# An antibody Fv against the β-strands of a DUF4314 protein

The surface this antibody covers is made mostly of β-strands and the loops beside them, and it mixes acidic and basic side chains with valines and aromatic rings. It belongs to a DUF4314 domain-containing protein from the Terrabacteria group, and the sequence here may be just one domain of that protein.

Target sequence: MEPFDLNAIEVNVEMDQNDSPVHIVWNDGRVFNIVSRGAVVPCPSKTGPELATVRDVFIAVGHGKTTRRSLICDNGIWSIVSVKK

Starting Fv: VH: QVQLVQSGAEVKKPGASVKVSCKASGYTFTGYYIHWVRQAPGQGLEWVGWIHPDNGLTFYAQKFRGRVTMTRDTSISTAYMELSRLRSDDTAVYYCARQDAPDPDRQTGFDPWGRGTLVTVSS VL: QAVLTQPPSVSGAPGQRVTISCTGSSSNIGRDTYVHWYQQLPGTAPKLLIYENNKRPSGVPDRFSGSKSGTSASLAITGLQAEDEADYYCQSFDRSIREVVFGGGTQLTVL

Predicted complex (target, then binder):
């Protein structure tokens, strides 16, 4: 499995009390709700010997629409794959 | 035509509160963030915070937390910013500005801006 | 005190090229964030000039261009015209404080 980083945008992730991600804070400060989450899958790290993780998330983008993205955590740094770049 | 129309100028005494309105037209109000940015006379731009009109979520700059409240009324496509315990250094033009929210991958900056609302705080 | 540093003023003659710098830090421009630029004509509200570092909205001439490198960004204006006389602001997002941040502004004078 290859890490996703060519179109990745660094984000902050807000967790609930169960350590489940609930909000993505985009690189311009916008906040998107995570409406559903896929399984956490290990992947090669870009920053060191420890494994990174990736999971699919579905985020609400307004007007009843959602979009599917890959959420990556690599050495404590969260990023999300951009669909357009 | 996309527009943000702001309420008129206000003159206040120190310790009072002011509530500025920003009425949106020409687009789907709930699909876009509204930012508030102020500019003291002869000074630069200073970000106050944002509101997302769809859910009412807000985020305020640290400098204004505890004194600012942003609200909206989606039935009339209007955002509000209220600043309390006014001081003379709150004298500024207060702008509302729109940011694209429906496309996470697009960052169009702030477009458009309202014409601004002058708030003068004097004793 | 502006988080992003811009020169207070720049000047140029008609037809010349000017640049306006915007210097930030590793918590804003030096991160995976975008820089936007605004033009403010005297007595008016700011207008979006450049977004996403180097993109122009419809109606902005191609003599305006933006770039970003390291912890800094730059606005270039070629073919300078009298109507370009305005204040210019850069804008980014600071990830450490989670705030939108602006430069202090640059007054462009066309001689």

Every structure and every verdict on binding below is computed, not measured.

Binder residues carry H: for the heavy chain or L: for the light chain, while target residues have no prefix. Numbering runs sequentially along each chain and follows no antibody scheme. Each mutant is made from, and compared with, the best design so far, called the reference.

## CDR-L3 and the middle of CDR-H3

L:F93→K replaces an aromatic ring in CDR-L3 with a flexible, positively charged side chain. The starting design cannot be placed reliably on the target, so what this phenylalanine touches is unknown, as it is for every residue of that design. The mutant ranks lower. Its placement is also uncertain, so contacts cannot explain the drop.

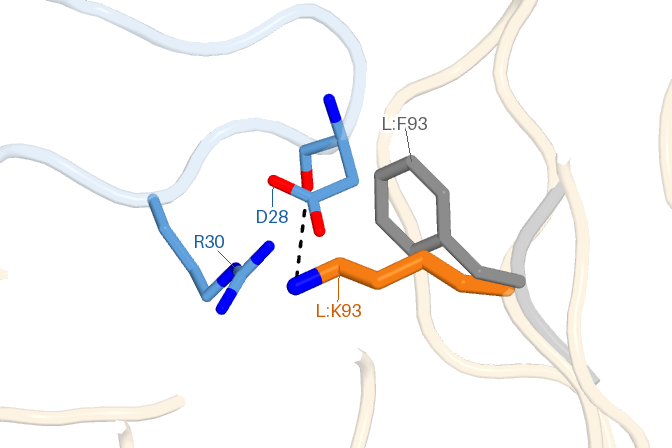
L:F93→K near target D28 and R30, with the old binder laid onto the new pose, the old side chain in gray, the new one in orange and target residues in blue. Only one of the repeated predictions is pictured each time, with dashes for its possible hydrogen bonds; only those that persist from model to model count as bonds in the text.

L:F93→Y adds a hydroxyl to the same ring. It ranks about level with the reference, and phenylalanine stays. The tyrosine lies against target N27, D28 and G29. Taken with the lysine result, this suggests that a flat ring suits this stretch of the target and that the hydroxyl adds little.

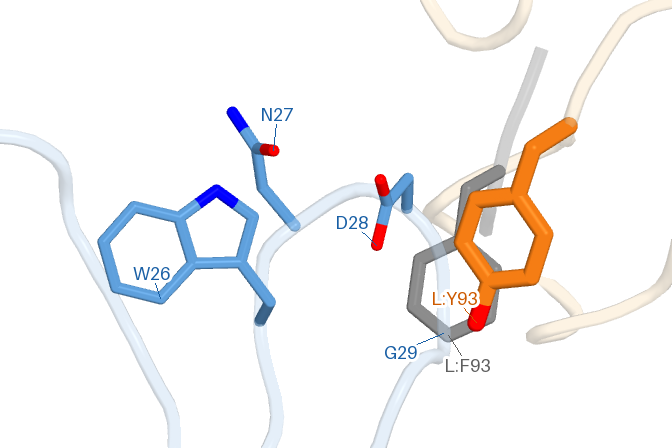
L:F93→Y beside target W26, N27, D28 and G29.

In CDR-H3, H:P102→I exchanges a backbone-constraining proline for a branched hydrophobic residue. Predicted binding is essentially unchanged, and the mutation is not kept. The isoleucine finds no consistent partner on the target, so its added surface probably goes unused.

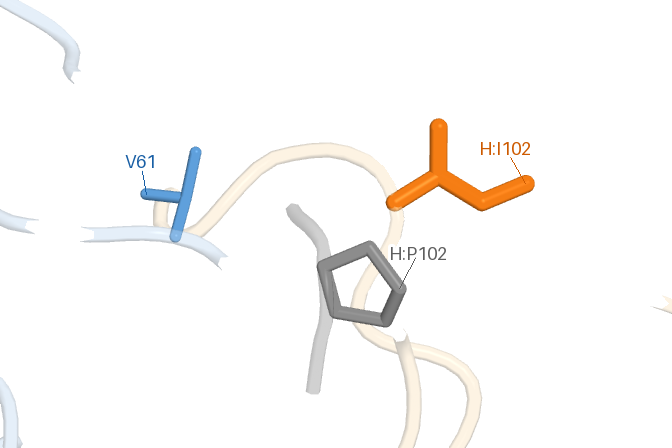
H:P102→I with target V61.

Back in CDR-L3, L:R95→Y puts a neutral ring in place of an arginine whose partners are still undefined. This is predicted to impair binding. The mutant has no dependable pose, so a need for the arginine's charge or hydrogen-bond donors is only a guess at this point.

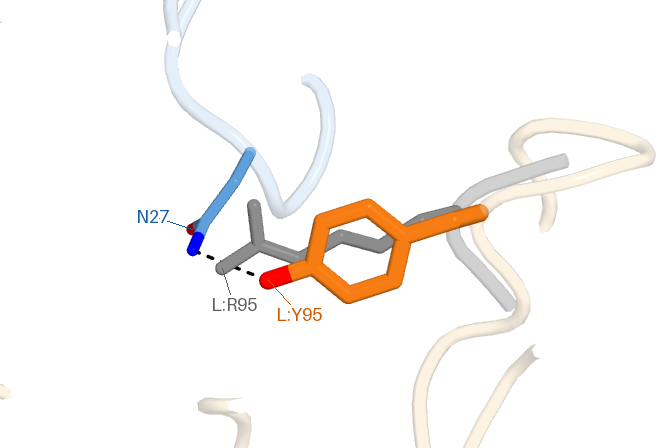
L:R95→Y near target N27, with the old binder laid onto the new pose.

## The heavy-chain loops and L:R98

H:D105→H replaces a short, acidic CDR-H3 side chain with a larger, mostly neutral imidazole. The mutant ranks below the reference. No contacts can be trusted here, and either the lost charge or the added bulk could be responsible.

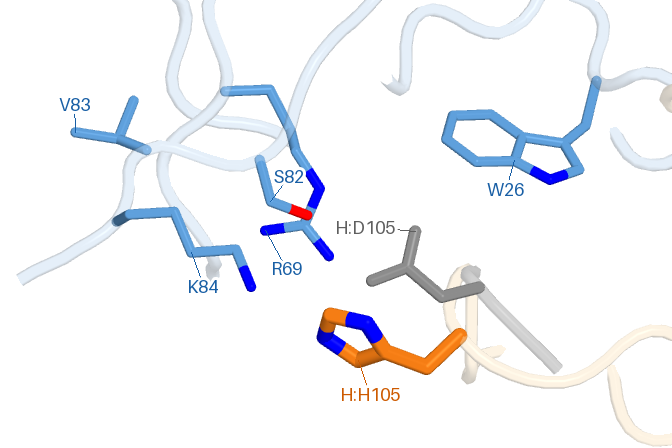
H:D105→H among target W26, R69, S82, V83 and K84.

In CDR-H2, H:L57→F swaps an aliphatic side chain for an aromatic one. The ranking hardly moves, so leucine remains. The pose is still unresolved, and nothing suggests a preference between these two hydrophobic shapes.

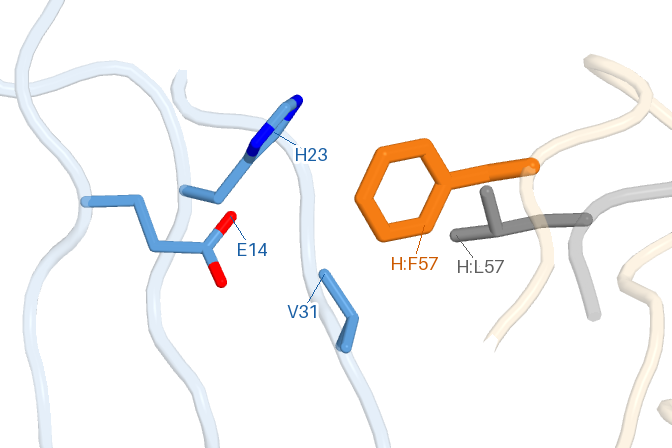
H:L57→F with target E14, H23 and V31.

L:R98→V shortens a long, basic CDR-L3 residue to a small hydrophobic one. The change is predicted to impair binding. Valine gives up both reach and charge, but without a reliable pose neither loss can be tied to a target residue.

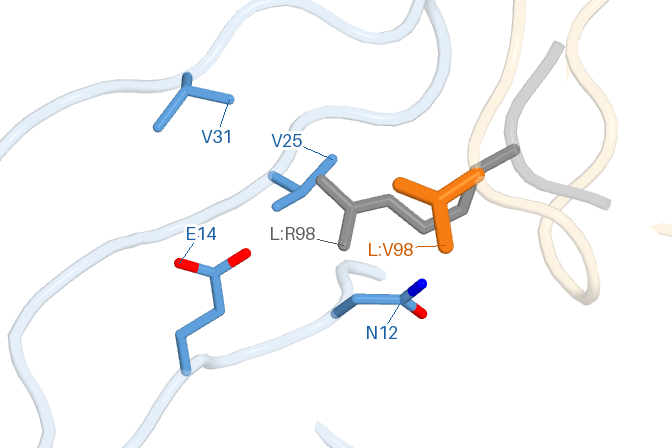
L:R98→V near target N12, E14, V25 and V31.

L:R98→W puts a bulky indole in place of the same arginine. This mutant also ranks lower, again with no settled placement. Since a small and a large neutral residue both fall short, charge is a likelier requirement than size alone.

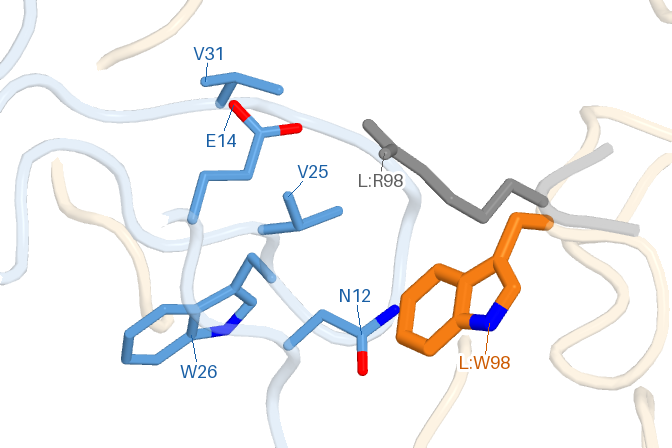
L:R98→W near target N12, E14, V25, W26 and V31.

## Along CDR-H3

H:D105→I turns the aspartate into a branched hydrocarbon. It ranks lower than the reference, which is still the starting design. The contacts remain unknown, but histidine and isoleucine both lack the carboxylate, which hints that this group matters.

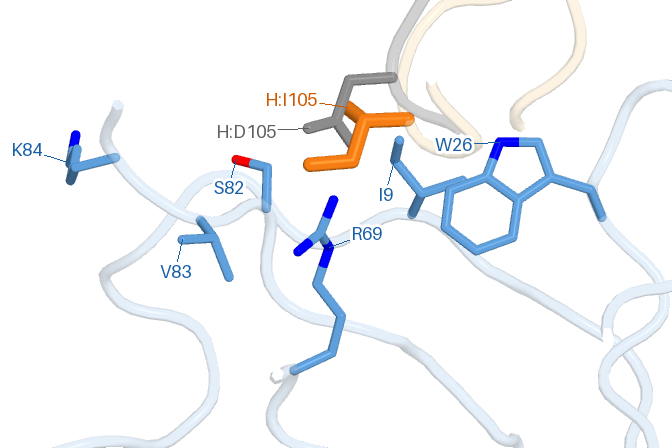
H:D105→I among target I9, W26, R69, S82, V83 and K84.

H:P102→T replaces the proline with a small, branched residue bearing a hydroxyl. The mutant ranks higher and becomes the reference. Its pose is defined well enough to read, with the threonine only grazing target V61, G62 and H63.

Such light contact does not explain the gain. Nor does removing proline alone, since isoleucine made no difference. A small polar side chain may simply suit the shape or exposure of the loop here.

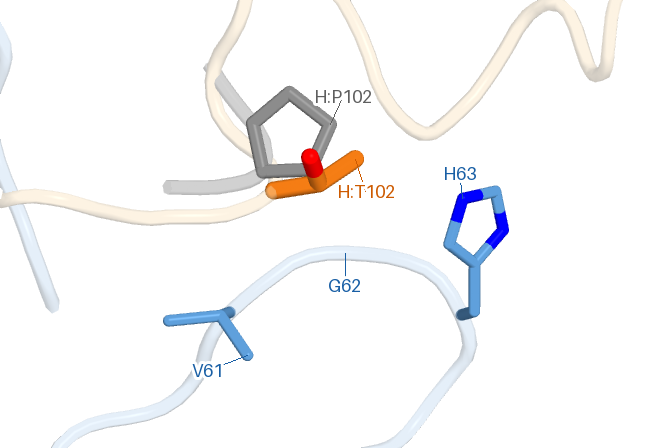
H:P102→T beside target V61, G62 and H63.

H:Q99→Y changes a glutamine near the base of CDR-H3 that hydrogen-bonds to target D28 and rests against R30. The mutation is predicted to improve binding greatly, and it is carried forward with H:T102. Tyrosine keeps both interactions and also packs against D28. Its rigid ring probably holds a donor within reach of the carboxylate while offering a broad face to the arginine.

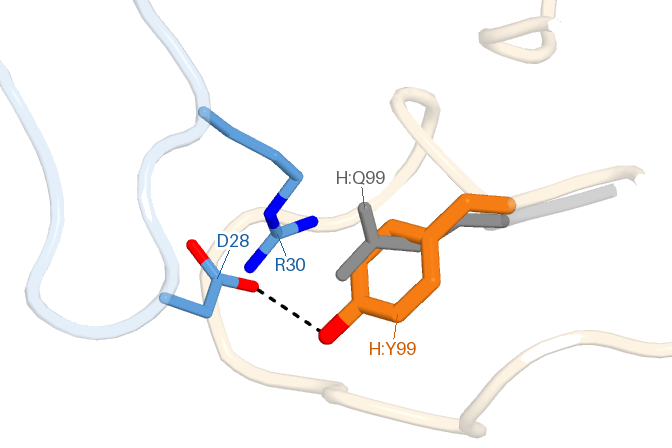
H:Q99→Y with target D28 and R30.

H:Y99→H puts a smaller ring in place of that tyrosine, against target D28 and R30. The mutant ranks far lower, so tyrosine stays. With histidine, the Fv no longer has a reliable placement. Glutamine and tyrosine both make the hydrogen bond to D28, and histidine may lack the reach or geometry to do so. An aromatic ring alone appears to be insufficient.

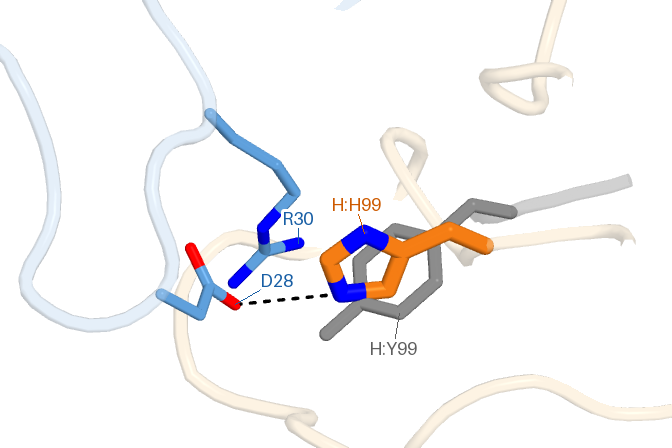
H:Y99→H with target D28 and R30.

## The light chain along target E10 to E14

L:D32→V alters a CDR-L1 aspartate whose backbone hydrogen-bonds to target N27. The mutant ranks about the same as the reference and is not kept. The backbone bond survives and the valine packs against E10, but L:R95 loses its hydrogen bond to the E10 backbone. The gain and the loss may roughly cancel.

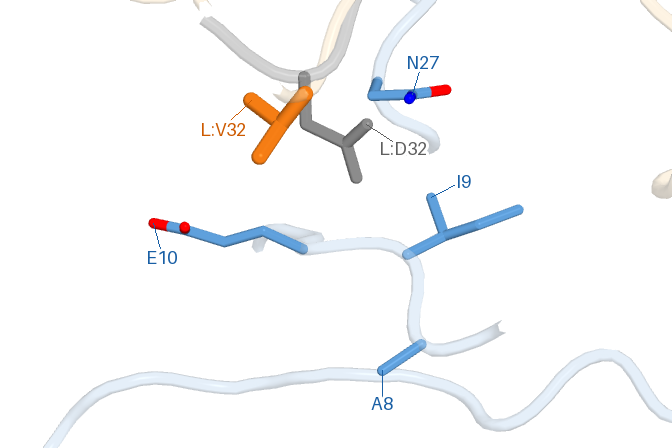
L:D32→V near target A8, I9, E10 and N27.

L:R98→F revisits the CDR-L3 arginine, which in this reference forms a salt bridge with target E14 and lies against V25. The substitution is predicted to impair binding. Phenylalanine keeps the V25 contact and adds one with N12, but it cannot pair with the glutamate. Valine and tryptophan cannot either, so the missing charge plausibly accounts for all three results.

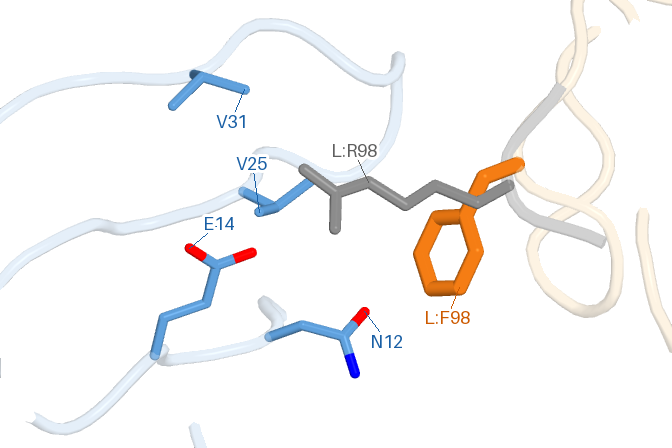
L:R98→F near target N12, E14, V25 and V31.

## The far side of CDR-H3, and CDR-H2

H:Q107→N removes one methylene from a glutamine that hydrogen-bonds to target N27 and packs against D28. The mutant ranks lower. Asparagine loses the hydrogen bond and only brushes W26, N27, D28, R30 and K84, which suggests that the amide needs the longer stem.

Contacts shift elsewhere too. H:D105 now meets V83, L:D32 meets I9 and L:Y34 meets N27, while H:L57 comes away from V31. The new packing apparently does not repay the losses.

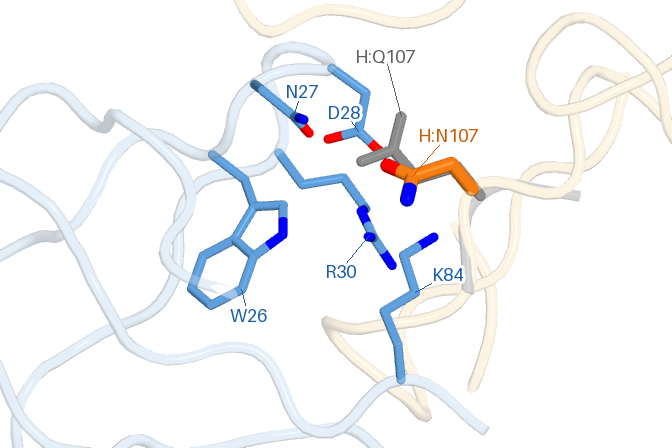
H:Q107→N among target W26, N27, D28, R30 and K84.

H:D105→Y replaces an aspartate that, in this reference, makes a salt bridge with target R69 and a hydrogen bond to S82. It is predicted to impair binding severely. Tyrosine lies against R69 and hydrogen-bonds to it, but the charge pairing and the S82 bond are gone. With histidine and isoleucine also ranking lower, the likely lesson is that this arginine is best met by a negative charge.

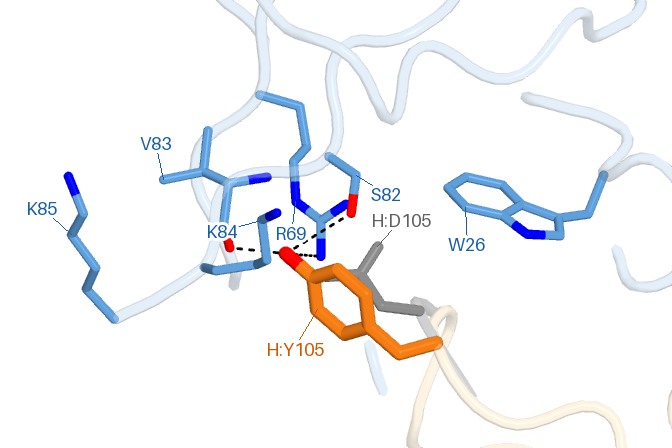
H:D105→Y among target W26, R69, S82, V83, K84 and K85.

In CDR-H2, H:H52→Y enlarges a histidine that makes only glancing contact with target V31. The mutant ranks higher and becomes the reference. The tyrosine sits instead at the fringe of V61 and G62, with contacts too slight to explain the gain. Its longer ring may fit this edge of the interface better.

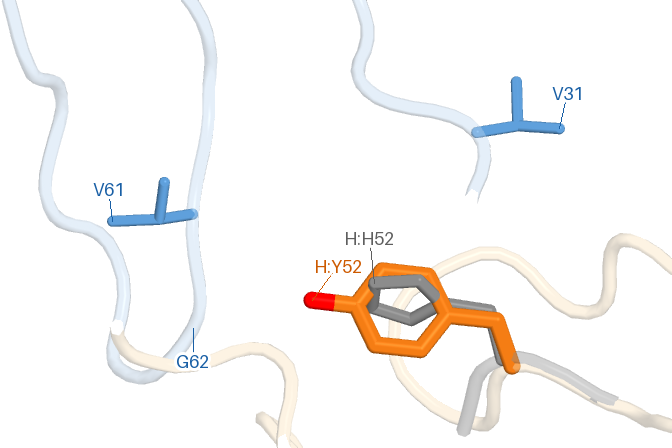
H:H52→Y with target V31, V61 and G62.

## The whole interface

The best design of the series carries H:H52→Y/H:Q99→Y/H:P102→T. It ranks far higher than the starting Fv, and its interface is predicted with confidence.

Final Fv: VH: QVQLVQSGAEVKKPGASVKVSCKASGYTFTGYYIHWVRQAPGQGLEWVGWIYPDNGLTFYAQKFRGRVTMTRDTSISTAYMELSRLRSDDTAVYYCARYDATDPDRQTGFDPWGRGTLVTVSS VL: QAVLTQPPSVSGAPGQRVTISCTGSSSNIGRDTYVHWYQQLPGTAPKLLIYENNKRPSGVPDRFSGSKSGTSASLAITGLQAEDEADYYCQSFDRSIREVVFGGGTQLTVL

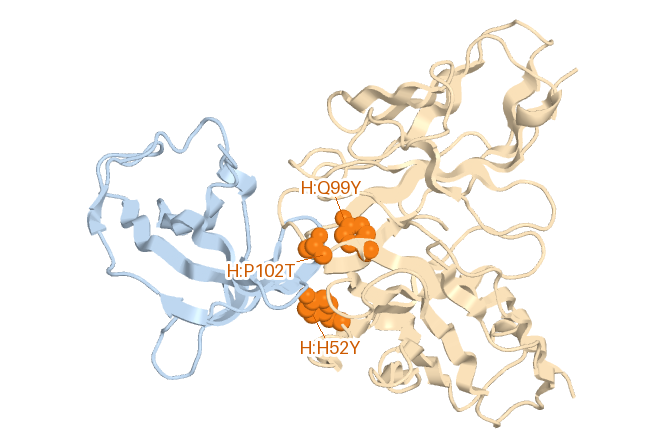
The final complex, with the target in pale blue, the binder in pale orange and the side chains that differ from the start as orange spheres.

The predictions favor a binder that surrounds the target stretch from W26 to V31. Tyrosine is the preferred residue of those tried at H:99, where it hydrogen-bonds to D28 and covers R30. Glutamine at H:107 reaches N27, and either phenylalanine or tyrosine at L:93 lies over N27 to G29.

The final model shows other supports, whose contributions no mutant establishes. The CDR-H3 backbone hydrogen-bonds to R30, and H:P104 nestles against W26, F32, V61 and T67. H:Y33 rests on R30, while H:W50 and H:L57 cover V31.

Around this center, the predictions favor complementary charges: aspartate at H:105 for target R69, arginine at L:98 for E14, and arginine at L:95 for E10, which also pairs with L:R31. Near V61 to H63 they favor threonine at H:102 and tyrosine at H:52, though the reasons are less clear. H:57 tolerates phenylalanine and L:32 tolerates valine, without predicted benefit.

The changes to avoid, by these predictions, are trading a salt bridge for neutral bulk, shortening the hydrogen-bonding side chains at H:99 and H:107, and replacing the ring at L:93 with lysine.